Interviewer: What is the target?

Designer: A MutT/Nudix family protein from Geomicrobium, or possibly one domain of it. All structures and binding changes here come from computer prediction, not laboratory measurement.

Interviewer: The target sequence is: MSQQKVTAYITREYAGETQLLTLTSEDTNWAGVEVPGGTVDPGETLEQALYREIAEESGICKNQLTLVKYLGHNTYQSRTTQEIMIRHNYHLIFTGDSKHVFTHSVESNDIDHGWLYHYEWKTIYNKHVIKLADKLQPGLVELYKLL

The starting design, a 94-residue minibinder, is: LLDLPKRLRLLVRYRDGRERTIDIDLRDVDVNIMHGPDGSTSLFVFFRDDDGDDNFVAPFFDDDDDDDDYDNYDSVFFFDDDVEEVLSAEFFDD

Predicted complex (target, then binder):
């Protein structure tokens, strides 16, 4: 059995630098540094799930985003459930206004409702890949090829 | 359902210029297979962090791409602060 996920690598241009939107969570702080994403619901397209997860987790709306490119997918096996995970990775550009750091309370119909995410725009340097949670690292490597 | 061989042997070059063979038991690590939008495949190897072993950030690309077999990967990444490049990778069983 497999489960499909979507992941958003959201960048912006700020003060002449390209920055990546990252998050940490006090409720799941063992997960490391992450980016927005989550499980594709039954009946959703990948893009529908992508924008829904971004909005739920960050409050960023579709009209503040431009979808730039599909970055491919990575597969891996859950240690505990033996489920195969298929993670689809997307590059988007943020076109709104945002503070360098902000907090968002998750708005969902699931158990993560009310979880608190701490967001930061991290500068991308060409020769140093930002360290993300393991499952999110492959998609970021693909993004770096484009920068 | 990832049907990988049990072992992976890497030849790596460290940032100080030394080369070393690293033998990895794939049953003891986390593996991601990345399917890039260009049709490439890459293997990402992540060491489990349950004993405080090395975590690092340094993507490495296998420059030796003479293999046309889709059972082999175009690139292998593992992260170690001291490693600059993965020079070769070979799957094998015990």
């Amino acid at each position: 059995m497999s489960q499909q996920k979507v992941t958003a690598y959201i960048t912006r241009e700020y003060a002449g630098e390209t920055q990546l939107l990252t998050l940490t969570s006090e409720d799941t702080n063992w997960a490391g540094v992450e980016v927005p994403g989550g499980t594709v619901d039954p009946g959703e397209t990948l893009e529908q799930a992508l924008y829904r997860e971004i909005a739920e987790e960050s409050g960023i709306c579709k009209n503040q985003l431009t979808l730039v490119k599909y970055l491919g997918h990575n597969t891996y096996q859950s240690r505990t459930t033996q489920e195969i995970m298929i993670r689809h990775n997307y590059h988007l550009i943020f076109t709104g206004d945002s503070k360098h750091v902000f907090t968002h309370s998750v708005e969902s119909n699931d158990i993560d409702h009310g979880w608190l995410y701490h967001y930061e725009w991290k500068t991308i340097y060409n020769k140093h890949v930002i360290k993300l949670a393991d499952k999110l690292q492959p998609g970021l490597v693909e993004l770096y090829k484009l920068l | 359902l990832l049907d990988l061989p049990k072992r992976l042997r890497l030849l790596v070059r460290y940032r100080d210029g030394r080369e070393r063979t690293i033998d990895i038991d794939l049953r003891d690590v986390d593996v991601n297979i990345m399917h890039g939008p260009d049709g490439s495949t890459s293997l990402f190897v992540f060491f489990r962090d349950d004993d405080g072993d090395d975590n690092f950030v340094a993507p490495f690309f296998d420059d030796d791409d003479d293999d046309d077999d889709y059972d082999n990967y175009d690139s292998v990444f593992f992260f170690d602060d001291d490693v600059e490049e993965v020079l070769s990778a070979e799957f094998f069983d015990d």

Where do they meet?

Designer: Along a target strand and a neighbouring helical surface. In binder strand 3, I33 and H35 form backbone hydrogen bonds with target T75 and H73, while M34 lies between that strand and target P138 and E142. Other binder side chains cover target D134, Q137, P138 and V141.

Interviewer: Is predicted binding impaired by F44A, in binder strand 4?

Designer: Yes, impaired. F44 rests against target P138 and V141, whereas alanine makes no lasting contact. Binder M34 picks up V141 but lets go of target G72, H73 and N74. Removing the ring probably leaves a nonpolar gap that its neighbour cannot fill without cost. F44 stays.

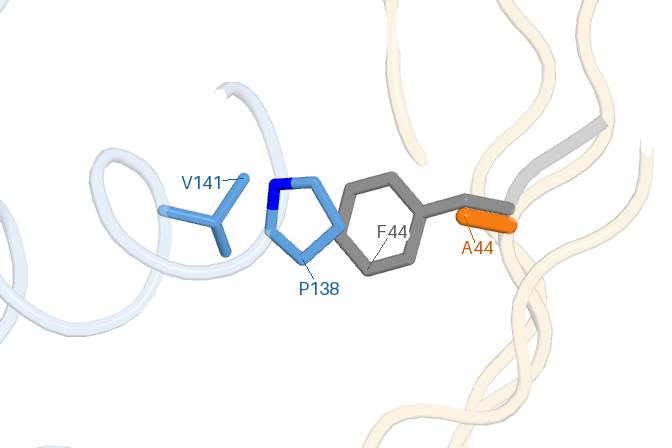
F44A beside target P138 and V141, with the old side chain gray, the new one orange and target residues blue. Here and below, any dashes link polar atoms that lie close in one sampled model; the discussion ignores those that don't recur across predictions.

Interviewer: True or false: F61Q, in strand 5, is predicted to outperform the best design so far.

Designer: False, the two roughly tie. F61 touches target V141 and glutamine does not, but binder F60 takes up contact with V141, which may compensate. The starting design remains the reference.

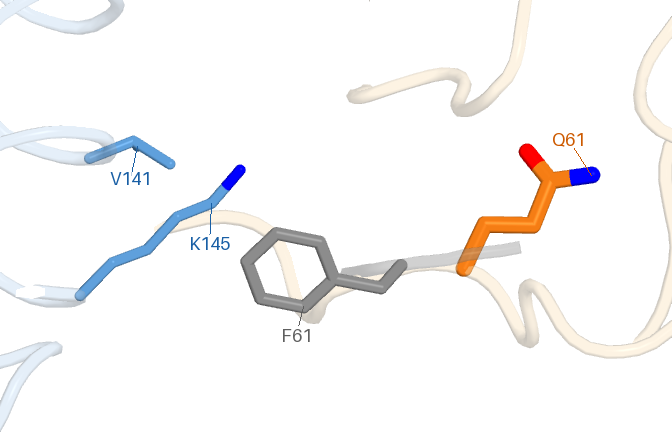
F61Q with target V141 and K145.

Interviewer: Is the P59I variant, also in strand 5, expected to be worse at binding?

Designer: No, it is predicted to be better, and it is carried forward. Proline contacts target V129, while isoleucine has no consistent partner. Elsewhere, binder F56 gains target Q137, and binder R48 leaves the similarly charged target R79. Isoleucine generally suits a strand better than proline, so the benefit may be indirect, through the binder's shape.

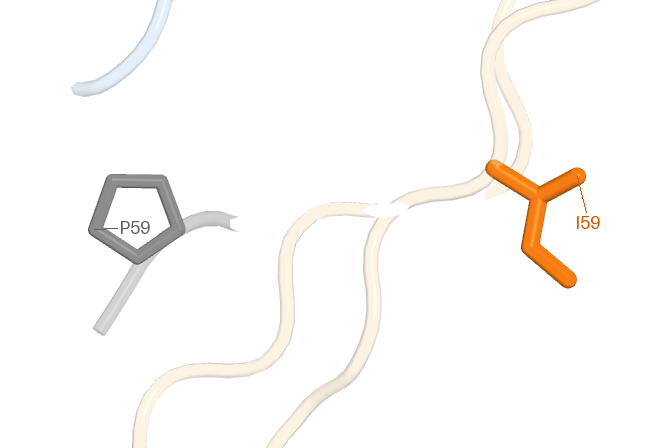
P59I, with the old binder laid onto the new pose and no target residue near enough to draw.

Interviewer: If F77M were made in strand 6, would modelled binding suffer?

Designer: No, it would hold steady. In the P59I design, F77 leans on target V129. Methionine gives that up, so the contact seems dispensable. The mutation is not kept.

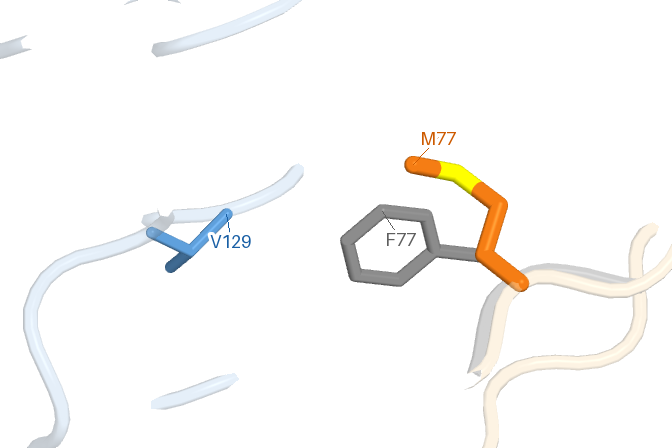
F77M with target V129.

Interviewer: Rate F77R as a modification to predicted binding.

Designer: Beneficial, most likely. Arginine also loses target V129, so that alone cannot explain its advantage over methionine. Binder F56 gains target K131, and binder D38 no longer sits near the acidic target E142. A positive charge might suit this very acidic binder, but the contacts do not settle the cause. The best design so far now carries P59I+F77R.

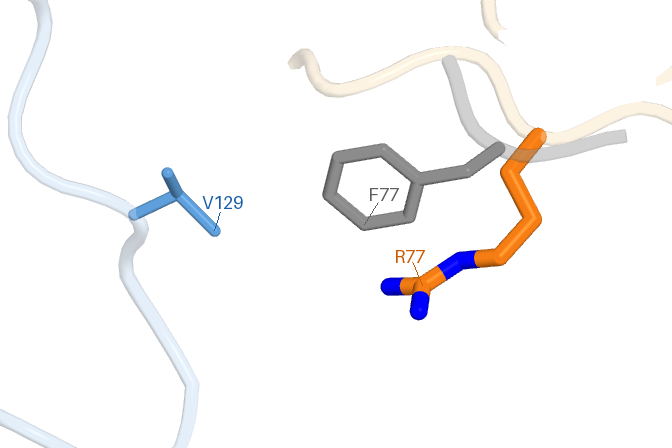
F77R with target V129.

Interviewer: Is predicted binding impaired by N32H+M34Q+F56N+F60Q, in strands 3 and 5?

Designer: Yes, and the set is dropped. H32 keeps the hydrogen bond to target N74, trading P138 for K135. Methionine at 34 spans target G72, H73, N74, P138 and E142, but glutamine retains only P138. N56 loses the ring's contacts with target K131, Q137 and V141, and Q60 loses a faint one with K145. Reduced nonpolar coverage is a plausible cause, though no single mutation can be blamed.

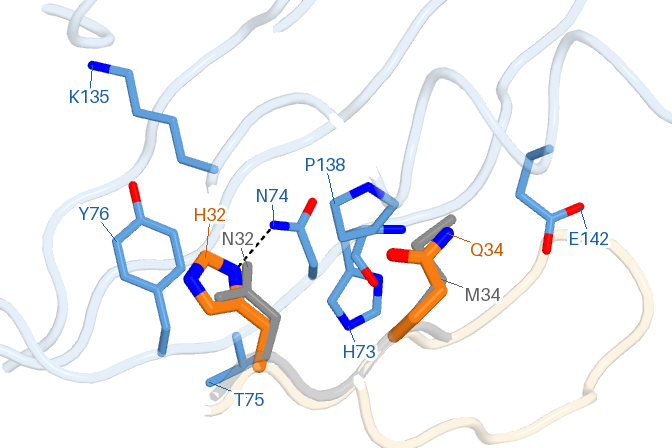
M34Q and N32H with target H73, N74, T75, Y76, K135, P138 and E142.

Interviewer: True or false: G36N, in strand 3, would outperform the best design so far in the model.

Designer: False, they come out about level. Glycine grazes target L71, G72 and E142, and asparagine grazes L71, E142 and K145. There appears to be room for the side chain but little for it to grip, and the design stays as it is.

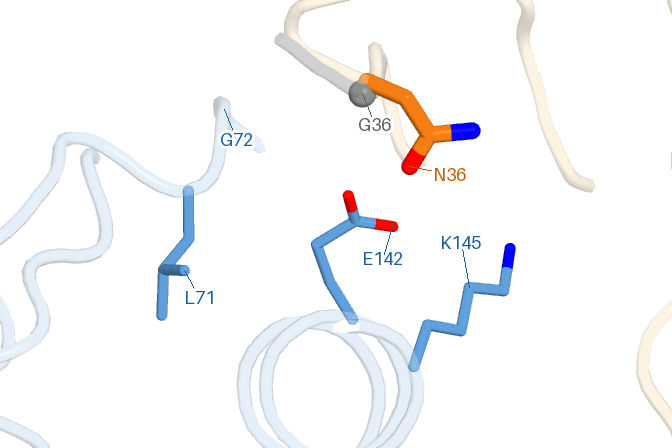
G36N with target L71, G72, E142 and K145.

Interviewer: Is L1M+F44Y+F46Y+F79R, across the loops and strand 4, predicted to be worse at binding?

Designer: Yes, far worse. M1 loses target Y76 and I84, and Y44 loses V141. F46 covers target D134, Q137 and P138, whereas tyrosine keeps only D134, adding a hydrogen bond to its backbone. R79 of the binder trades the ring's contacts with target V129 and V141 for a salt bridge to D134. The new polar interactions apparently fail to repay the lost packing, and none of this is kept.

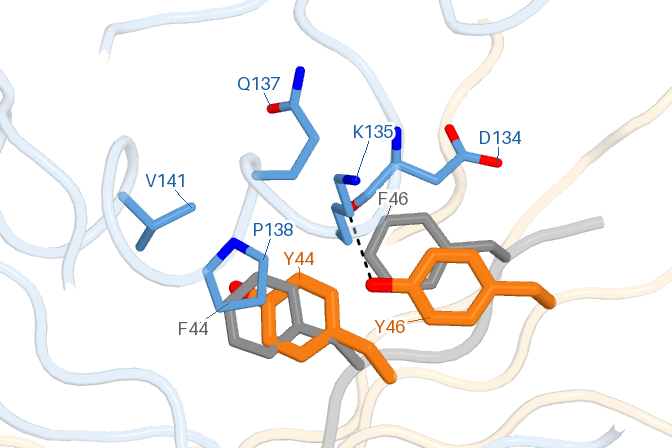
F46Y and F44Y with target D134, K135, Q137, P138 and V141.

Interviewer: If I33V+F44L+F46Y+D81K were made, would predicted binding suffer?

Designer: Yes, severely, so these are left behind too. V33 preserves the backbone pairing with target T75. L44 exchanges target V141 for Q137, and Y46 again bonds to the D134 backbone while losing P138. In a binder loop, K81 forfeits aspartate's hydrogen bond to target H128. This variant and the previous one both weaken the ring coverage of P138 and V141, which is suggestive but isolates nothing.

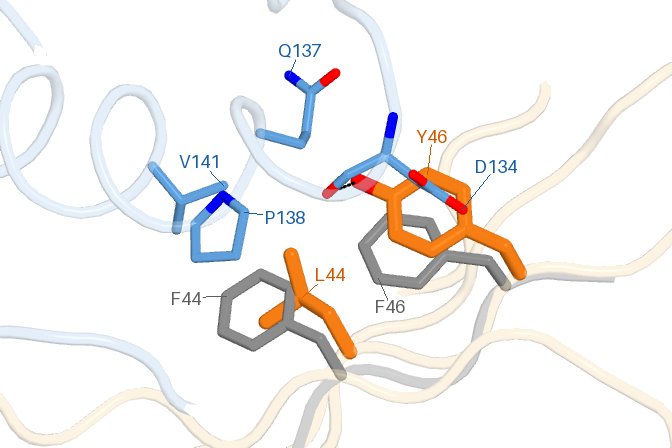
F46Y and F44L with target D134, Q137, P138 and V141.

Interviewer: Rate F46I alone for its expected effect on binding.

Designer: Very harmful, most likely. Isoleucine holds target D134 but loses Q137 and P138, and binder F56 comes off V141. Hydrophobicity alone is evidently insufficient: the broad, flat ring probably spans this helical surface as a branched side chain cannot. F46 stays.

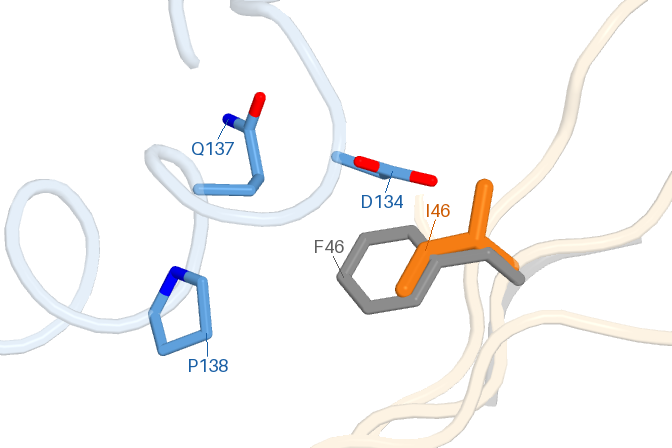
F46I with target D134, Q137 and P138.

Interviewer: Is modelled binding impaired by L1I+H35D+P37W+F46K?

Designer: Yes, impaired. In a binder loop, W37 extends proline's contacts with target L71 and E142 to K69 and L146, and hydrogen-bonds to E142 and the L71 backbone. D35 keeps its backbone pairing with target H73 and adds another hydrogen bond to it. However, I1 loses target Y76, K46 retains only D134, and binder F56 loses K131 and V141. The gains along the strand seem not to cover these losses, and the variant is set aside.

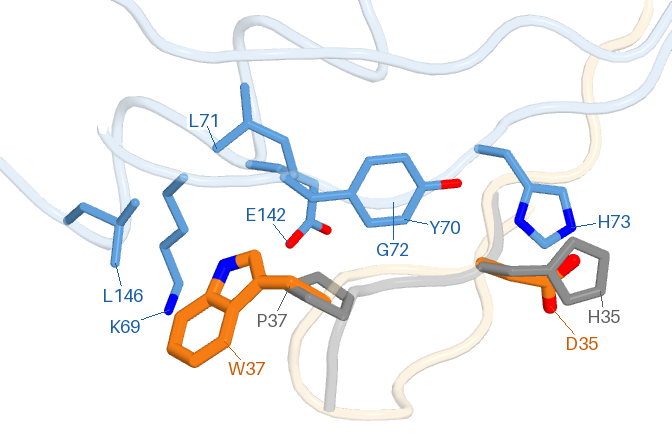
P37W and H35D with target K69, Y70, L71, G72, H73, E142 and L146.

Interviewer: True or false: F46K by itself is expected to outperform the best design so far.

Designer: False, it would underperform by a wide margin. Lysine touches target D134 without forming a salt bridge and, like isoleucine, abandons Q137 and P138. F46 is retained. Since the predicted loss is smaller with L1I+H35D+P37W present, those mutations may together offer partial compensation.

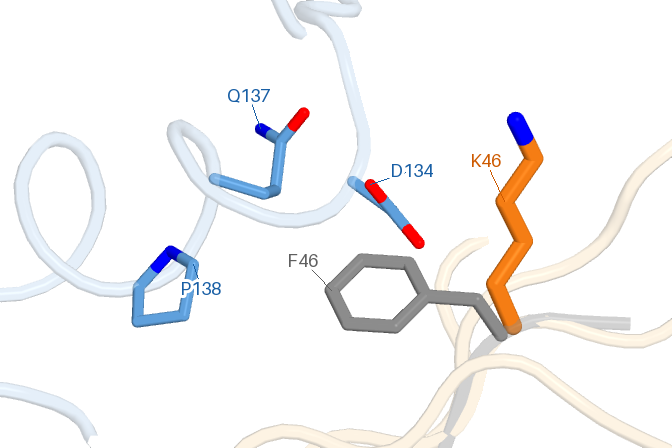
F46K with target D134, Q137 and P138.

Interviewer: Is L2P+D30N+G36N+F60D predicted to be worse at binding?

Designer: No, it is better, and the whole set is carried forward. Binder D30, in a loop, forms a salt bridge with target R79 but lies close to the negative target D134. Neutral asparagine hydrogen-bonds to both, plausibly removing repulsion while keeping a link to R79. P2, like the leucine before it, has no regular contact, N36 only brushes target E142 and K145, and D60 loses a marginal touch on K145. D30N is the tempting explanation, especially as G36N alone ties, but it is never isolated.

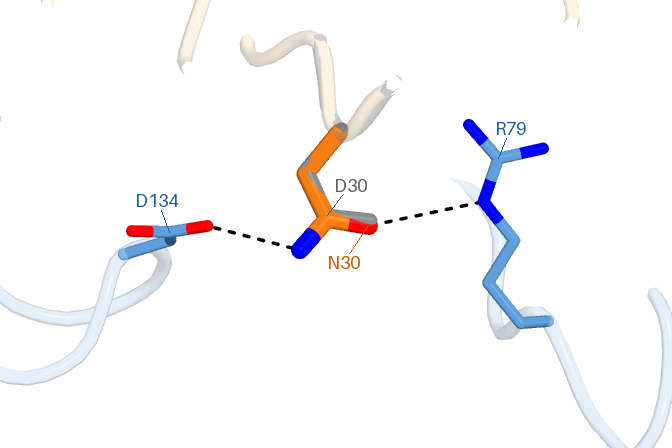
D30N with target R79 and D134.

Interviewer: If H35R were made in strand 3, would computed binding suffer?

Designer: No, it would hold steady. Histidine and arginine both lie against target H73 and pair with its backbone. That pairing needs no particular side chain, which may explain the tolerance. H35 remains.

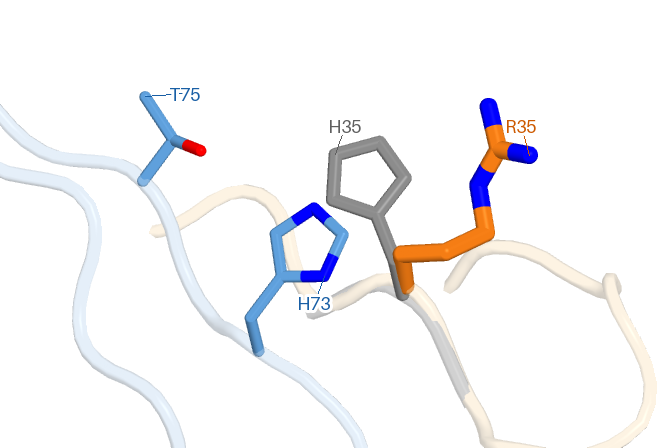
H35R with target H73 and T75.

Interviewer: Rate I33T+M34Y+F44M+F46H, in strands 3 and 4, for predicted binding.

Designer: Strongly harmful, most likely, and it is not adopted. T33 keeps the pairing with target T75. Y34 reaches further than methionine, hydrogen-bonding to target N89 and the L71 backbone. M44 retains target P138 and V141 and adds E142. H46 hydrogen-bonds to target D134 but loses the packing across D134, Q137 and P138. That fits the other replacements of F46, although the accompanying mutations could contribute.

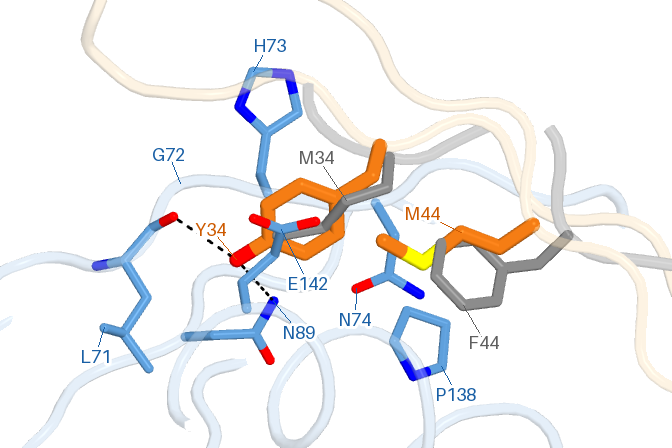
M34Y and F44M with target L71, G72, H73, N74, N89, P138 and E142.

Interviewer: Which design is best overall?

Designer: The one carrying L2P+D30N+G36N+P59I+F60D+F77R. It is predicted to bind far better than the start, with a confidently modelled interface.

Its sequence is: LPDLPKRLRLLVRYRDGRERTIDIDLRDVNVNIMHNPDGSTSLFVFFRDDDGDDNFVAIDFDDDDDDDDYDNYDSVRFFDDDVEEVLSAEFFDD

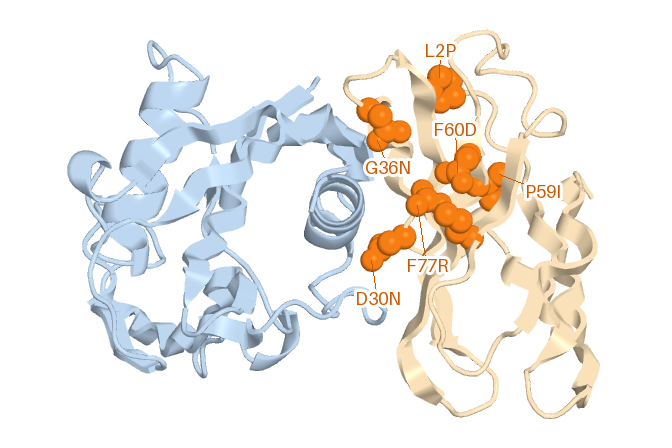
The final complex, with the target pale blue, the binder pale orange and side chains that differ from the start as orange spheres.

Interviewer: What does this target want from a binder?

Designer: The predictions favor a strand paired with target H73 and T75 through binder positions 35 and 33, beside a nonpolar cover for the helical surface. The clearest preferences are phenylalanine at 46, over target D134, Q137 and P138, and a bulky side chain at 44, best supported as phenylalanine, over P138 and V141. Binder M34, F56 and F79 extend that cover, though the evidence for them comes from combined mutations.

At the rim, the favored design has small polar residues: binder N30 between target R79 and D134, N32 at target N74, and D81 at target H128. Isoleucine at 59 and arginine at 77 are favored, apparently indirectly, while 35, 36 and 61 tolerate the polar replacements tried. The predictions argue against shrinking F44, replacing F46, or giving up central nonpolar packing for extra hydrogen bonds or salt bridges.